Designing a minibinder for a Vibrio acyltransferase

An arginine stands out among the mostly hydrophobic helical residues at this site on a Vibrio acyltransferase, offering a positive charge beside an oily surface. The target sequence shown may be just one domain of the enzyme.

Target: MSGRDKFKKYSKIISIICRTFSIFPKPLLLYLLNFFSTTPGVLGVLIRYAILSNVVKEIGSNVYIGRFCTFKNTENISIGDNVSIHECCYLDGIGGISIGKDVSIAHNSSLLSFEHRFDNAEVIKYQPLKLSPIYISDDVWIGCGVRVLSGVSVATRTVIGANSLVNADTHGGVYVGTPAKKVREL

Starting 65-residue binder: MVFFFLSAKDAREFYEAFLDEEPEDEEALRQFFRDFAREFGRTIDRDVEAGFNDDGSVYLSIDLN

Here is the predicted structure of the unmutated complex.
């Protein structure tokens, strides 16, 4: 079986699996996504993709979803083609998350499209959220343990080093640190 | 709890895509899904069963107890 024939076969199987979940109400799909978040191997990857494709705003093809990921407010999350979201990632789309194509997000990274306000005398935990979208452009590599904060745009051809805090837009190149700063061009 | 459902058409297409052959008869199709459910169950360490409706549709269910 040629590589093109294998691709067509798997593409057909994937589309059938996605259809099997399309008849379920979203609350059940979100429960199942959490239930199958721990499932290892190719089966786990396929099931997570199929469920996620029925609850997100948009999703492309060739998307890898690792184990133990958390997705919140999925109706505001868009994911392009050829994206890998590795293990233990946390994506909250309450303020919006848009991910382009050819993106890799390494394990234990967070995309947080909100922040708690703390600008008045009320108990901080009761202060309202401030929502702001995150944009990840095409051809981006996000290292492990990275925190991308609300309102950030990560430009194409950006590499974010492990354990970085991204609290401002990037403009291509390699960014590292807390807060992340550009340290060189690609 | 039912977590996987295929129309009769999709069940046949899934069988054919997975095995690269047509099922000999309805029992072959059903046995494939029973085997698929067993492997699915082994992978997730749960009891997973295949069920079949008169219209030819197929579903998988998990025992959550």
């Amino acid at each position: 079986m040629s590589g093109r024939d294998k691709f067509k076969k798997y593409s057909k199987i994937i589309s059938i699996i996605c259809r099997t979940f399309s008849i379920f109400p979203k609350p059940l799909l979100l429960y199942l996504l959490n239930f199958f978040s721990t499932t290892p191997g190719v089966l786990g990857v396929l099931i997570r993709y199929a469920i996620l494709s029925n609850v997100v705003k948009e999703i492309g093809s060739n998307v890898y979803i690792g184990r133990f990921c958390t997705f919140k407010n999925t109706e505001n999350i868009s994911i392009g083609d050829n994206v890998s979201i590795h293990e233990c990632c946390y994506l909250d789309g309450i303020g919006g998350i848009s991910i382009g194509k050819d993106v890799s997000i390494a394990h234990n990274s967070s995309l947080l499209s909100f922040e708690h306000r703390f600008d008045n005398a009320e108990v901080i935990k009761y202060q309202p959220l401030k929502l702001s979208p995150i944009y990840i452009s095409d051809d981006v590599w996000i290292g492990c343990g990275v925190r991308v904060l609300s309102g950030v745009s990560v430009a194409t051809r950006t590499v974010i080093g492990a354990n970085s805090l991204v609290n401002a837009d990037t403009h291509g190149g390699v960014y590292v640190g807390t807060p992340a700063k550009k340290v060189r061009e690609l | 709890m039912v977590f996987f459902f295929l129309s009769a058409k999709d069940a046949r297409e899934f069988y054919e895509a997975f095995l690269d052959e047509e099922p000999e008869d309805e029992e072959a199709l059903r046995q494939f899904f029973r085997d698929f459910a067993r492997e699915f169950g082994r992978t997730i360490d749960r009891d997973v069963e295949a069920g079949f409706n008169d219209d030819g549709s197929v579903y998988l269910s998990i025992d959550l107890n």

Every structure and outcome here comes from computation, and no affinity has been measured. Each round makes substitutions in the best binder so far, the incumbent, and compares the result with it.

1. How does p.Phe4Leu/p.Leu19Glu fare? Binder Phe4, in the first strand, lies against target Ile17 and Thr20, while Leu19, in the first helix, has no lasting target contact. The pair brings a large predicted loss and is dropped. No reliable binding pose emerges. A charge at 19 might disturb the binder's own packing, but the two effects cannot be separated.

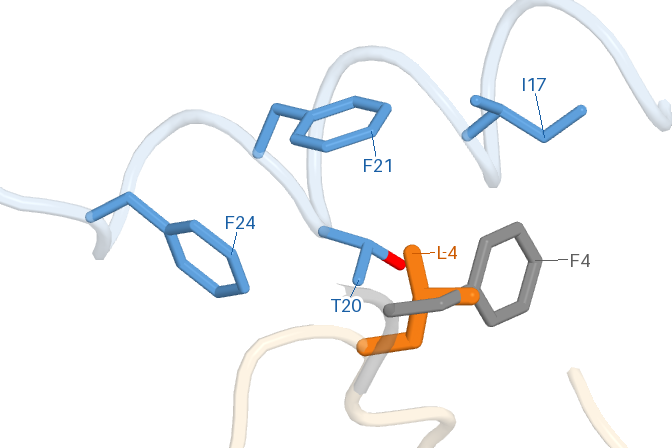
The p.Phe4Leu substitution near target Ile17, Thr20, Phe21 and Phe24, with the old side chain gray, the new one orange and target residues blue. Only one of the repeated predictions is pictured each time, with dashes for its possible hydrogen bonds; a bond that most other predictions lack is treated as absent in the text.

2. What comes of p.Val2Leu/p.Phe14Leu/p.Ile44Leu? Binder Val2 grazes target Phe24, Phe14 in the first helix covers Ile13, Ile16 and Ile17, and Ile44 in the second meets Phe36 and Thr39. The set is expected to enhance affinity and becomes the incumbent. Leu2 packs against target Phe24 and Leu32, Leu14 keeps Ile13 and Ile16, and Leu44 keeps Phe36. Binder Phe4 gains target Phe21 and Phe24, while binder Met1 and Phe3 lose their packing. The strand may sit better, though no single substitution can take the credit.

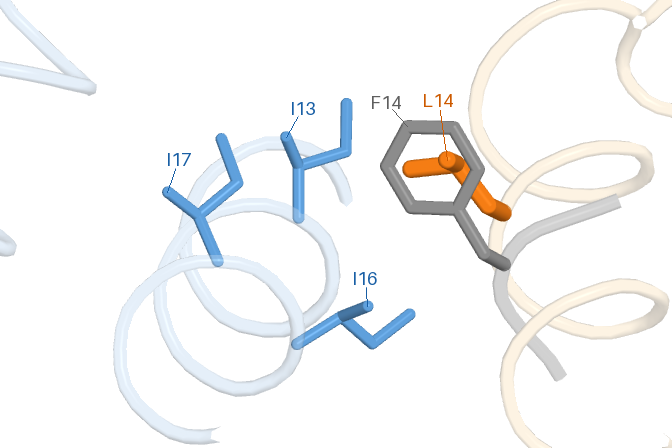
The p.Phe14Leu substitution with target Ile13, Ile16 and Ile17.

3. What does p.Phe5Glu/p.Glu13Phe/p.Phe18Lys do? Binder Phe5 and Glu13 only brush target Thr20 and Ile16, respectively, and Phe18 rests on Ile13. The combination is predicted to be very harmful. The binder docks differently: Phe13 meets target Ile47, Lys18 lies against Phe35 and hydrogen-bonds to its backbone, and Glu5 finds no steady partner. Replacing two hydrophobic side chains with charges may undermine the original arrangement.

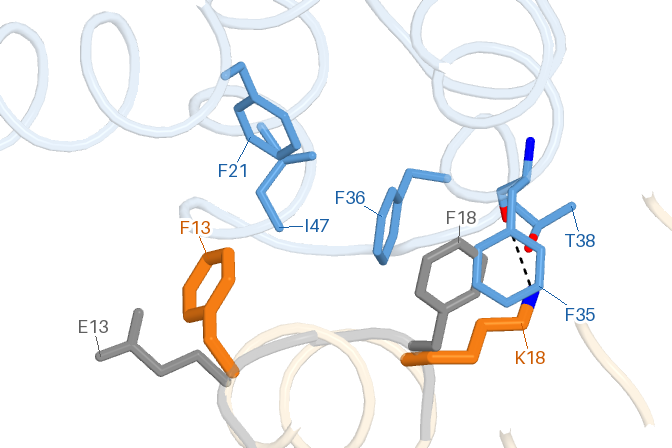
The p.Phe18Lys/p.Glu13Phe substitutions near target Phe21, Phe35, Phe36, Thr38 and Ile47, with the old binder laid onto the new pose.

4. What about p.Leu2Met? Binder Leu2 nestles against target Phe24 and Leu32. This substitution alone is expected to reduce affinity sharply, so leucine stays. The variant has no dependable pose. Methionine is also hydrophobic, but its longer, more flexible chain may fit less well than a compact, branched one.

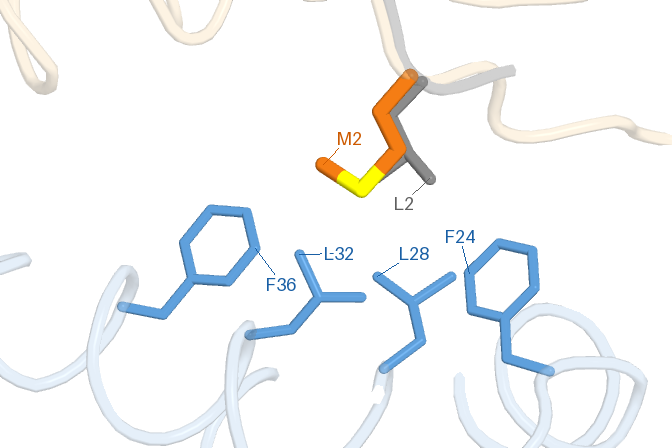
The p.Leu2Met substitution with target Phe24, Leu28, Leu32 and Phe36.

5. How is p.Phe40His received? Binder Phe40, in the second helix, contacts target Phe36, Leu43 and Ile47. A large predicted loss follows, and the incumbent stands. No convincing complex forms, probably because histidine's smaller, polar ring is poorly suited to three nonpolar neighbors.

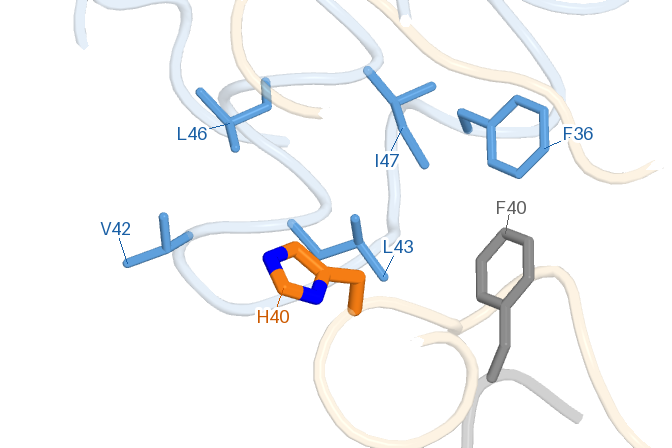
The p.Phe40His substitution near target Phe36, Val42, Leu43, Leu46 and Ile47, with the variant laid onto the earlier pose.

6. Where does p.Phe3Tyr/p.Phe4Ala lead? Binder Phe3 skims target Phe24, while Phe4 presses on Phe21 and Phe24. The pair is predicted to be strongly harmful. Its pose is uncertain. Alanine probably leaves too little side chain to reach the two rings, although the tyrosine may contribute to the loss.

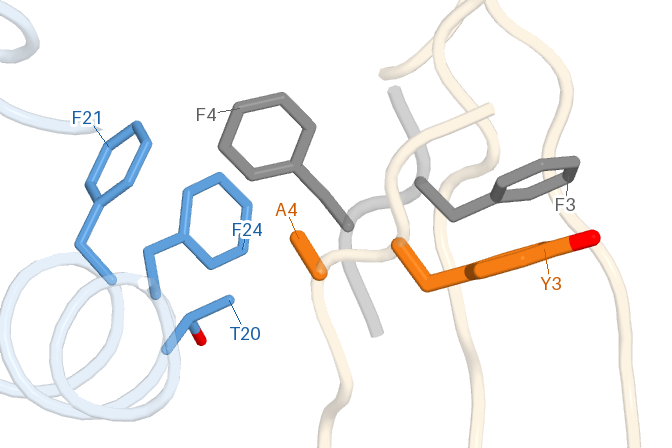
The p.Phe4Ala/p.Phe3Tyr substitutions with target Thr20, Phe21 and Phe24.

7. What follows from p.Phe4Trp/p.Leu14Lys/p.Phe18Gln? Binder Phe4 meets target Phe21 and Phe24, Leu14 meets Ile13 and Ile16, and Phe18 meets Ile13. Affinity is expected to fall steeply, and the set is discarded. No clear pose is found. Tryptophan may crowd the strand, or lysine and glutamine may be too polar for the target's isoleucines.

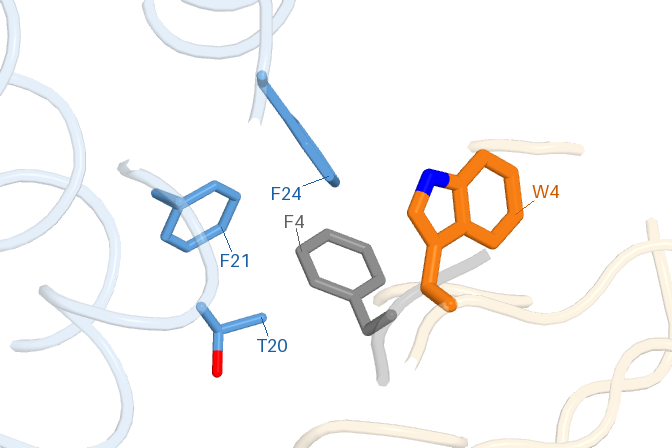
The p.Phe4Trp substitution with target Thr20, Phe21 and Phe24.

8. What is the effect of p.Asp10Tyr/p.Asp20Ile? Binder Asp10, in the first helix, touches target Ile16 and forms a salt bridge with Arg19. The binder's loop residue Asp20 has no steady target partner. The result is a large predicted loss. With no trustworthy pose to inspect, removal of the salt bridge is a plausible but unisolated cause.

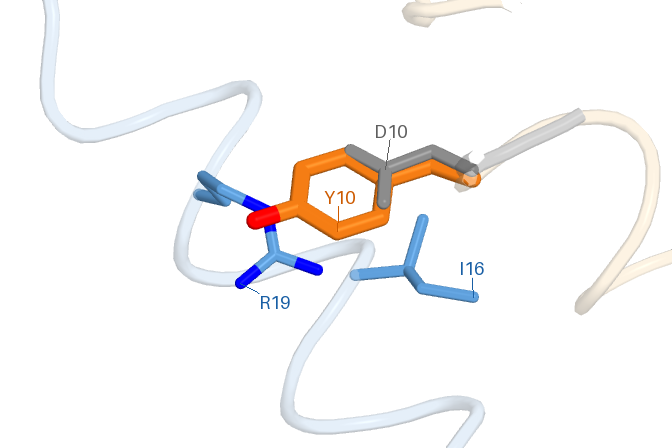
The p.Asp10Tyr substitution near target Ile16 and Arg19, with the variant laid onto the earlier pose.

9. How does p.Phe5Pro turn out? Binder Phe5 makes only glancing contact with target Thr20. The substitution is predicted to be helpful and is carried forward. Pro5 packs against target Thr20 and Ile23, while binder Leu64 gains target Leu32 and binder Leu6 leaves Thr20. Proline's compact ring may fit closely here while stiffening the backbone.

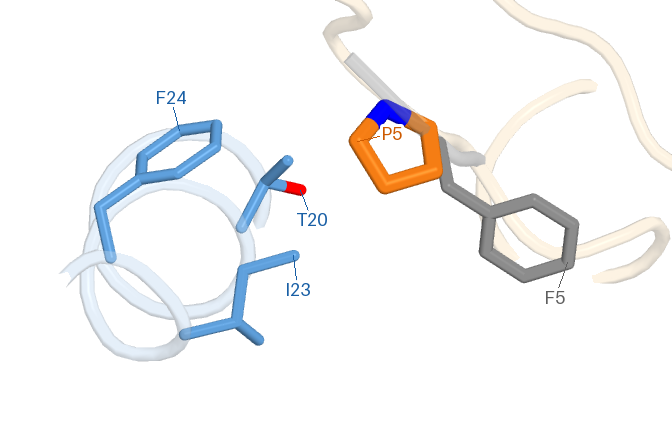
The p.Phe5Pro substitution with target Thr20, Ile23 and Phe24.

10. What happens with p.Phe3Asn/p.Glu13Val/p.Phe36Ile? Binder Phe3 and Glu13 lightly touch target Phe24 and Ile16, respectively, and the binder's Phe36 rests on target Leu43. Together they are expected to reduce affinity greatly. Asn3 still grazes Phe24 and Val13 gains Lys12 and Ile16, but Ile36 loses steady target contact. Binder Phe40 also lets go of target Phe36 and Ile47, suggesting that loosening the second helix outweighs the new contacts.

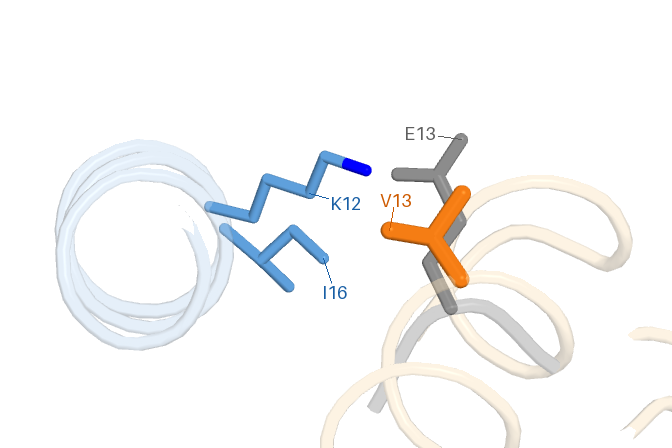
The p.Glu13Val substitution with target Lys12 and Ile16.

11. What does p.Leu2Tyr bring? Binder Leu2 still sits against target Phe24 and Leu32. This variant shows a large predicted loss and is set aside. Tyr2 lies against target Leu28 and Tyr31 instead, and binder Phe4 picks up Leu32. The ring seems too bulky for the space leucine fills.

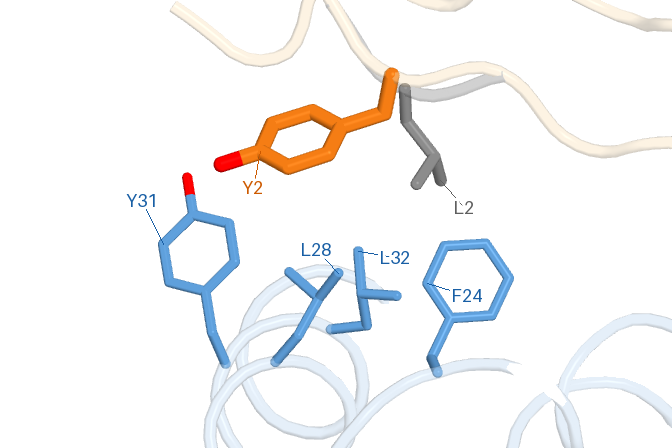
The p.Leu2Tyr substitution with target Phe24, Leu28, Tyr31 and Leu32.

12. How does p.Phe4Leu/p.Phe18Leu compare? Binder Phe4 now contacts target Thr20, Phe21 and Phe24, and Phe18 contacts Ile13. A predicted gain makes this the incumbent. Both leucines keep those partners, and binder Pro5 adds a backbone hydrogen bond to Thr20, though Leu14 loses target Ile16. Smaller side chains may allow closer seating, but neither is tested alone. Since Leu4 is accepted here, the loss in round 1 may reflect Glu19 or the different surrounding sequence.

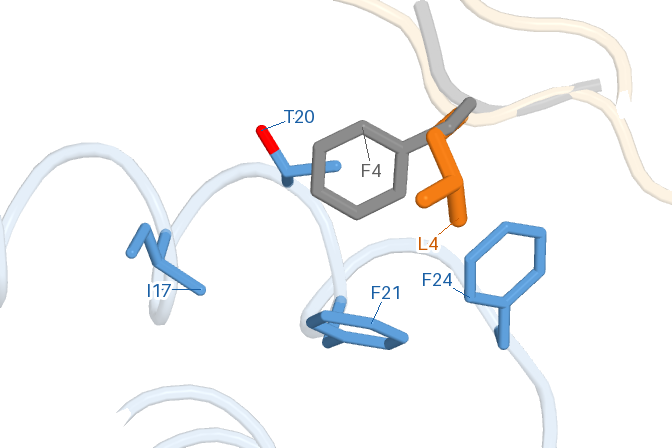
The p.Phe4Leu substitution with target Ile17, Thr20, Phe21 and Phe24.

13. What results from p.Leu14Trp/p.Arg46Gln? Binder Leu14 leans on target Ile13, and the binder's loop residue Arg46 lies against target Phe35. The pair is predicted to be very harmful and is not kept. The pose becomes unreliable. Tryptophan may be too large, or glutamine may cover the aromatic ring less well than arginine.

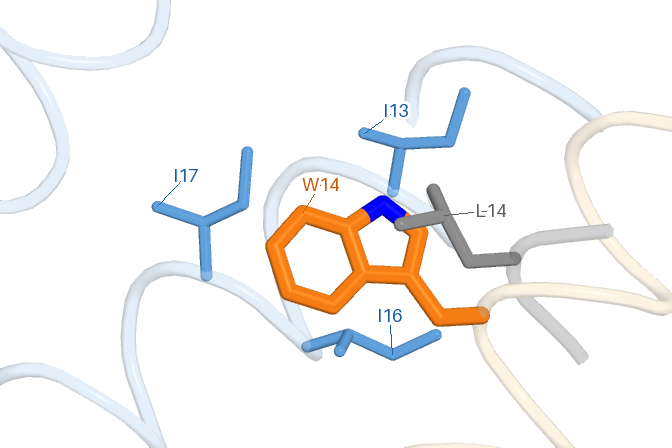
The p.Leu14Trp substitution with target Ile13, Ile16 and Ile17.

14. What does p.Leu2Val do here? Binder Leu2 contacts target Phe24 and Leu32. The substitution is predicted to be harmless but offers no clear gain, so leucine remains. Val2 reaches both partners, suggesting that either compact, branched side chain serves. The gain in round 2 may therefore owe more to its other substitutions.

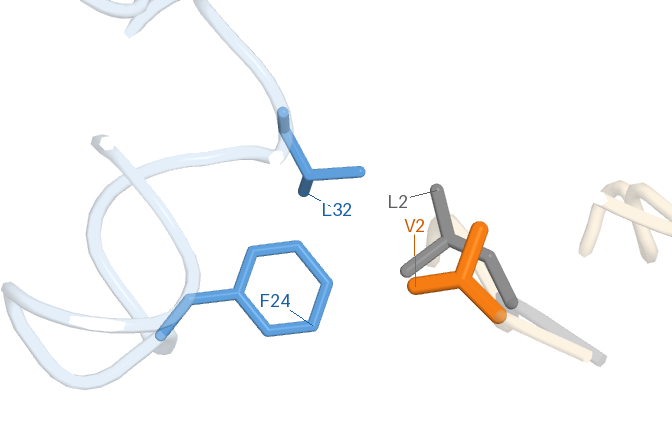
The p.Leu2Val substitution with target Phe24 and Leu32.

15. What comes of p.Leu4Ile/p.Glu13Met? Binder Leu4 packs against target Thr20, Phe21 and Phe24, while Glu13 just reaches Ile16. The pair is expected to reduce affinity, and the incumbent holds. Met13 gains target Lys12 and Ile16, but Ile4 only brushes its three partners and Pro5 loses its hydrogen bond. Branching nearer the backbone may unseat the strand, though methionine's part is unresolved.

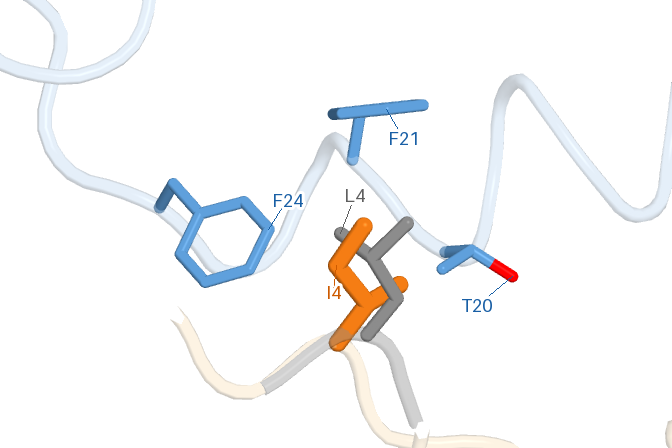
The p.Leu4Ile substitution with target Thr20, Phe21 and Phe24.

The best design comes from round 12. It carries p.Val2Leu/p.Phe4Leu/p.Phe5Pro/p.Phe14Leu/p.Phe18Leu/p.Ile44Leu, with a confidently modelled interface and a large predicted gain over the start.

Final binder: MLFLPLSAKDARELYEALLDEEPEDEEALRQFFRDFAREFGRTLDRDVEAGFNDDGSVYLSIDLN

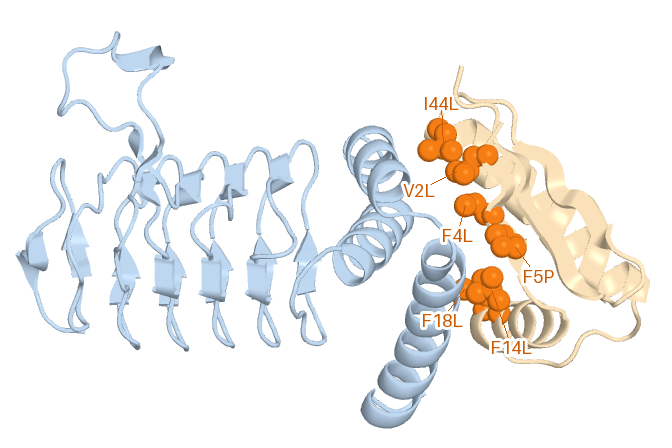
The final complex, with the target pale blue, the binder pale orange and side chains that differ from the start as orange spheres.

The predictions favor closely fitted hydrophobic side chains. On the binder's first strand, they favor leucine or valine at 2 against target Phe24 and Leu32, leucine at 4 against Thr20, Phe21 and Phe24, and proline at 5 against Thr20 and Ile23. In the first helix, Leu14 and Leu18 cover target Ile13, while Asp10 pairs with Arg19. In the second, the favored design retains aromatics at 36 and 40 over target Leu43, with Phe40 also reaching target Phe36 and Ile47. Binder Leu44 meets target Phe36 and Thr39, and binder Arg46 and Leu64 flank target Phe35.

The clearest things to avoid are methionine or tyrosine at binder position 2 and histidine at 40. Evidence from combined substitutions also argues, less directly, against alanine, tryptophan or isoleucine at 4, tryptophan at 14, polar residues at 14 or 18, and giving up Asp10, Phe36 or Arg46.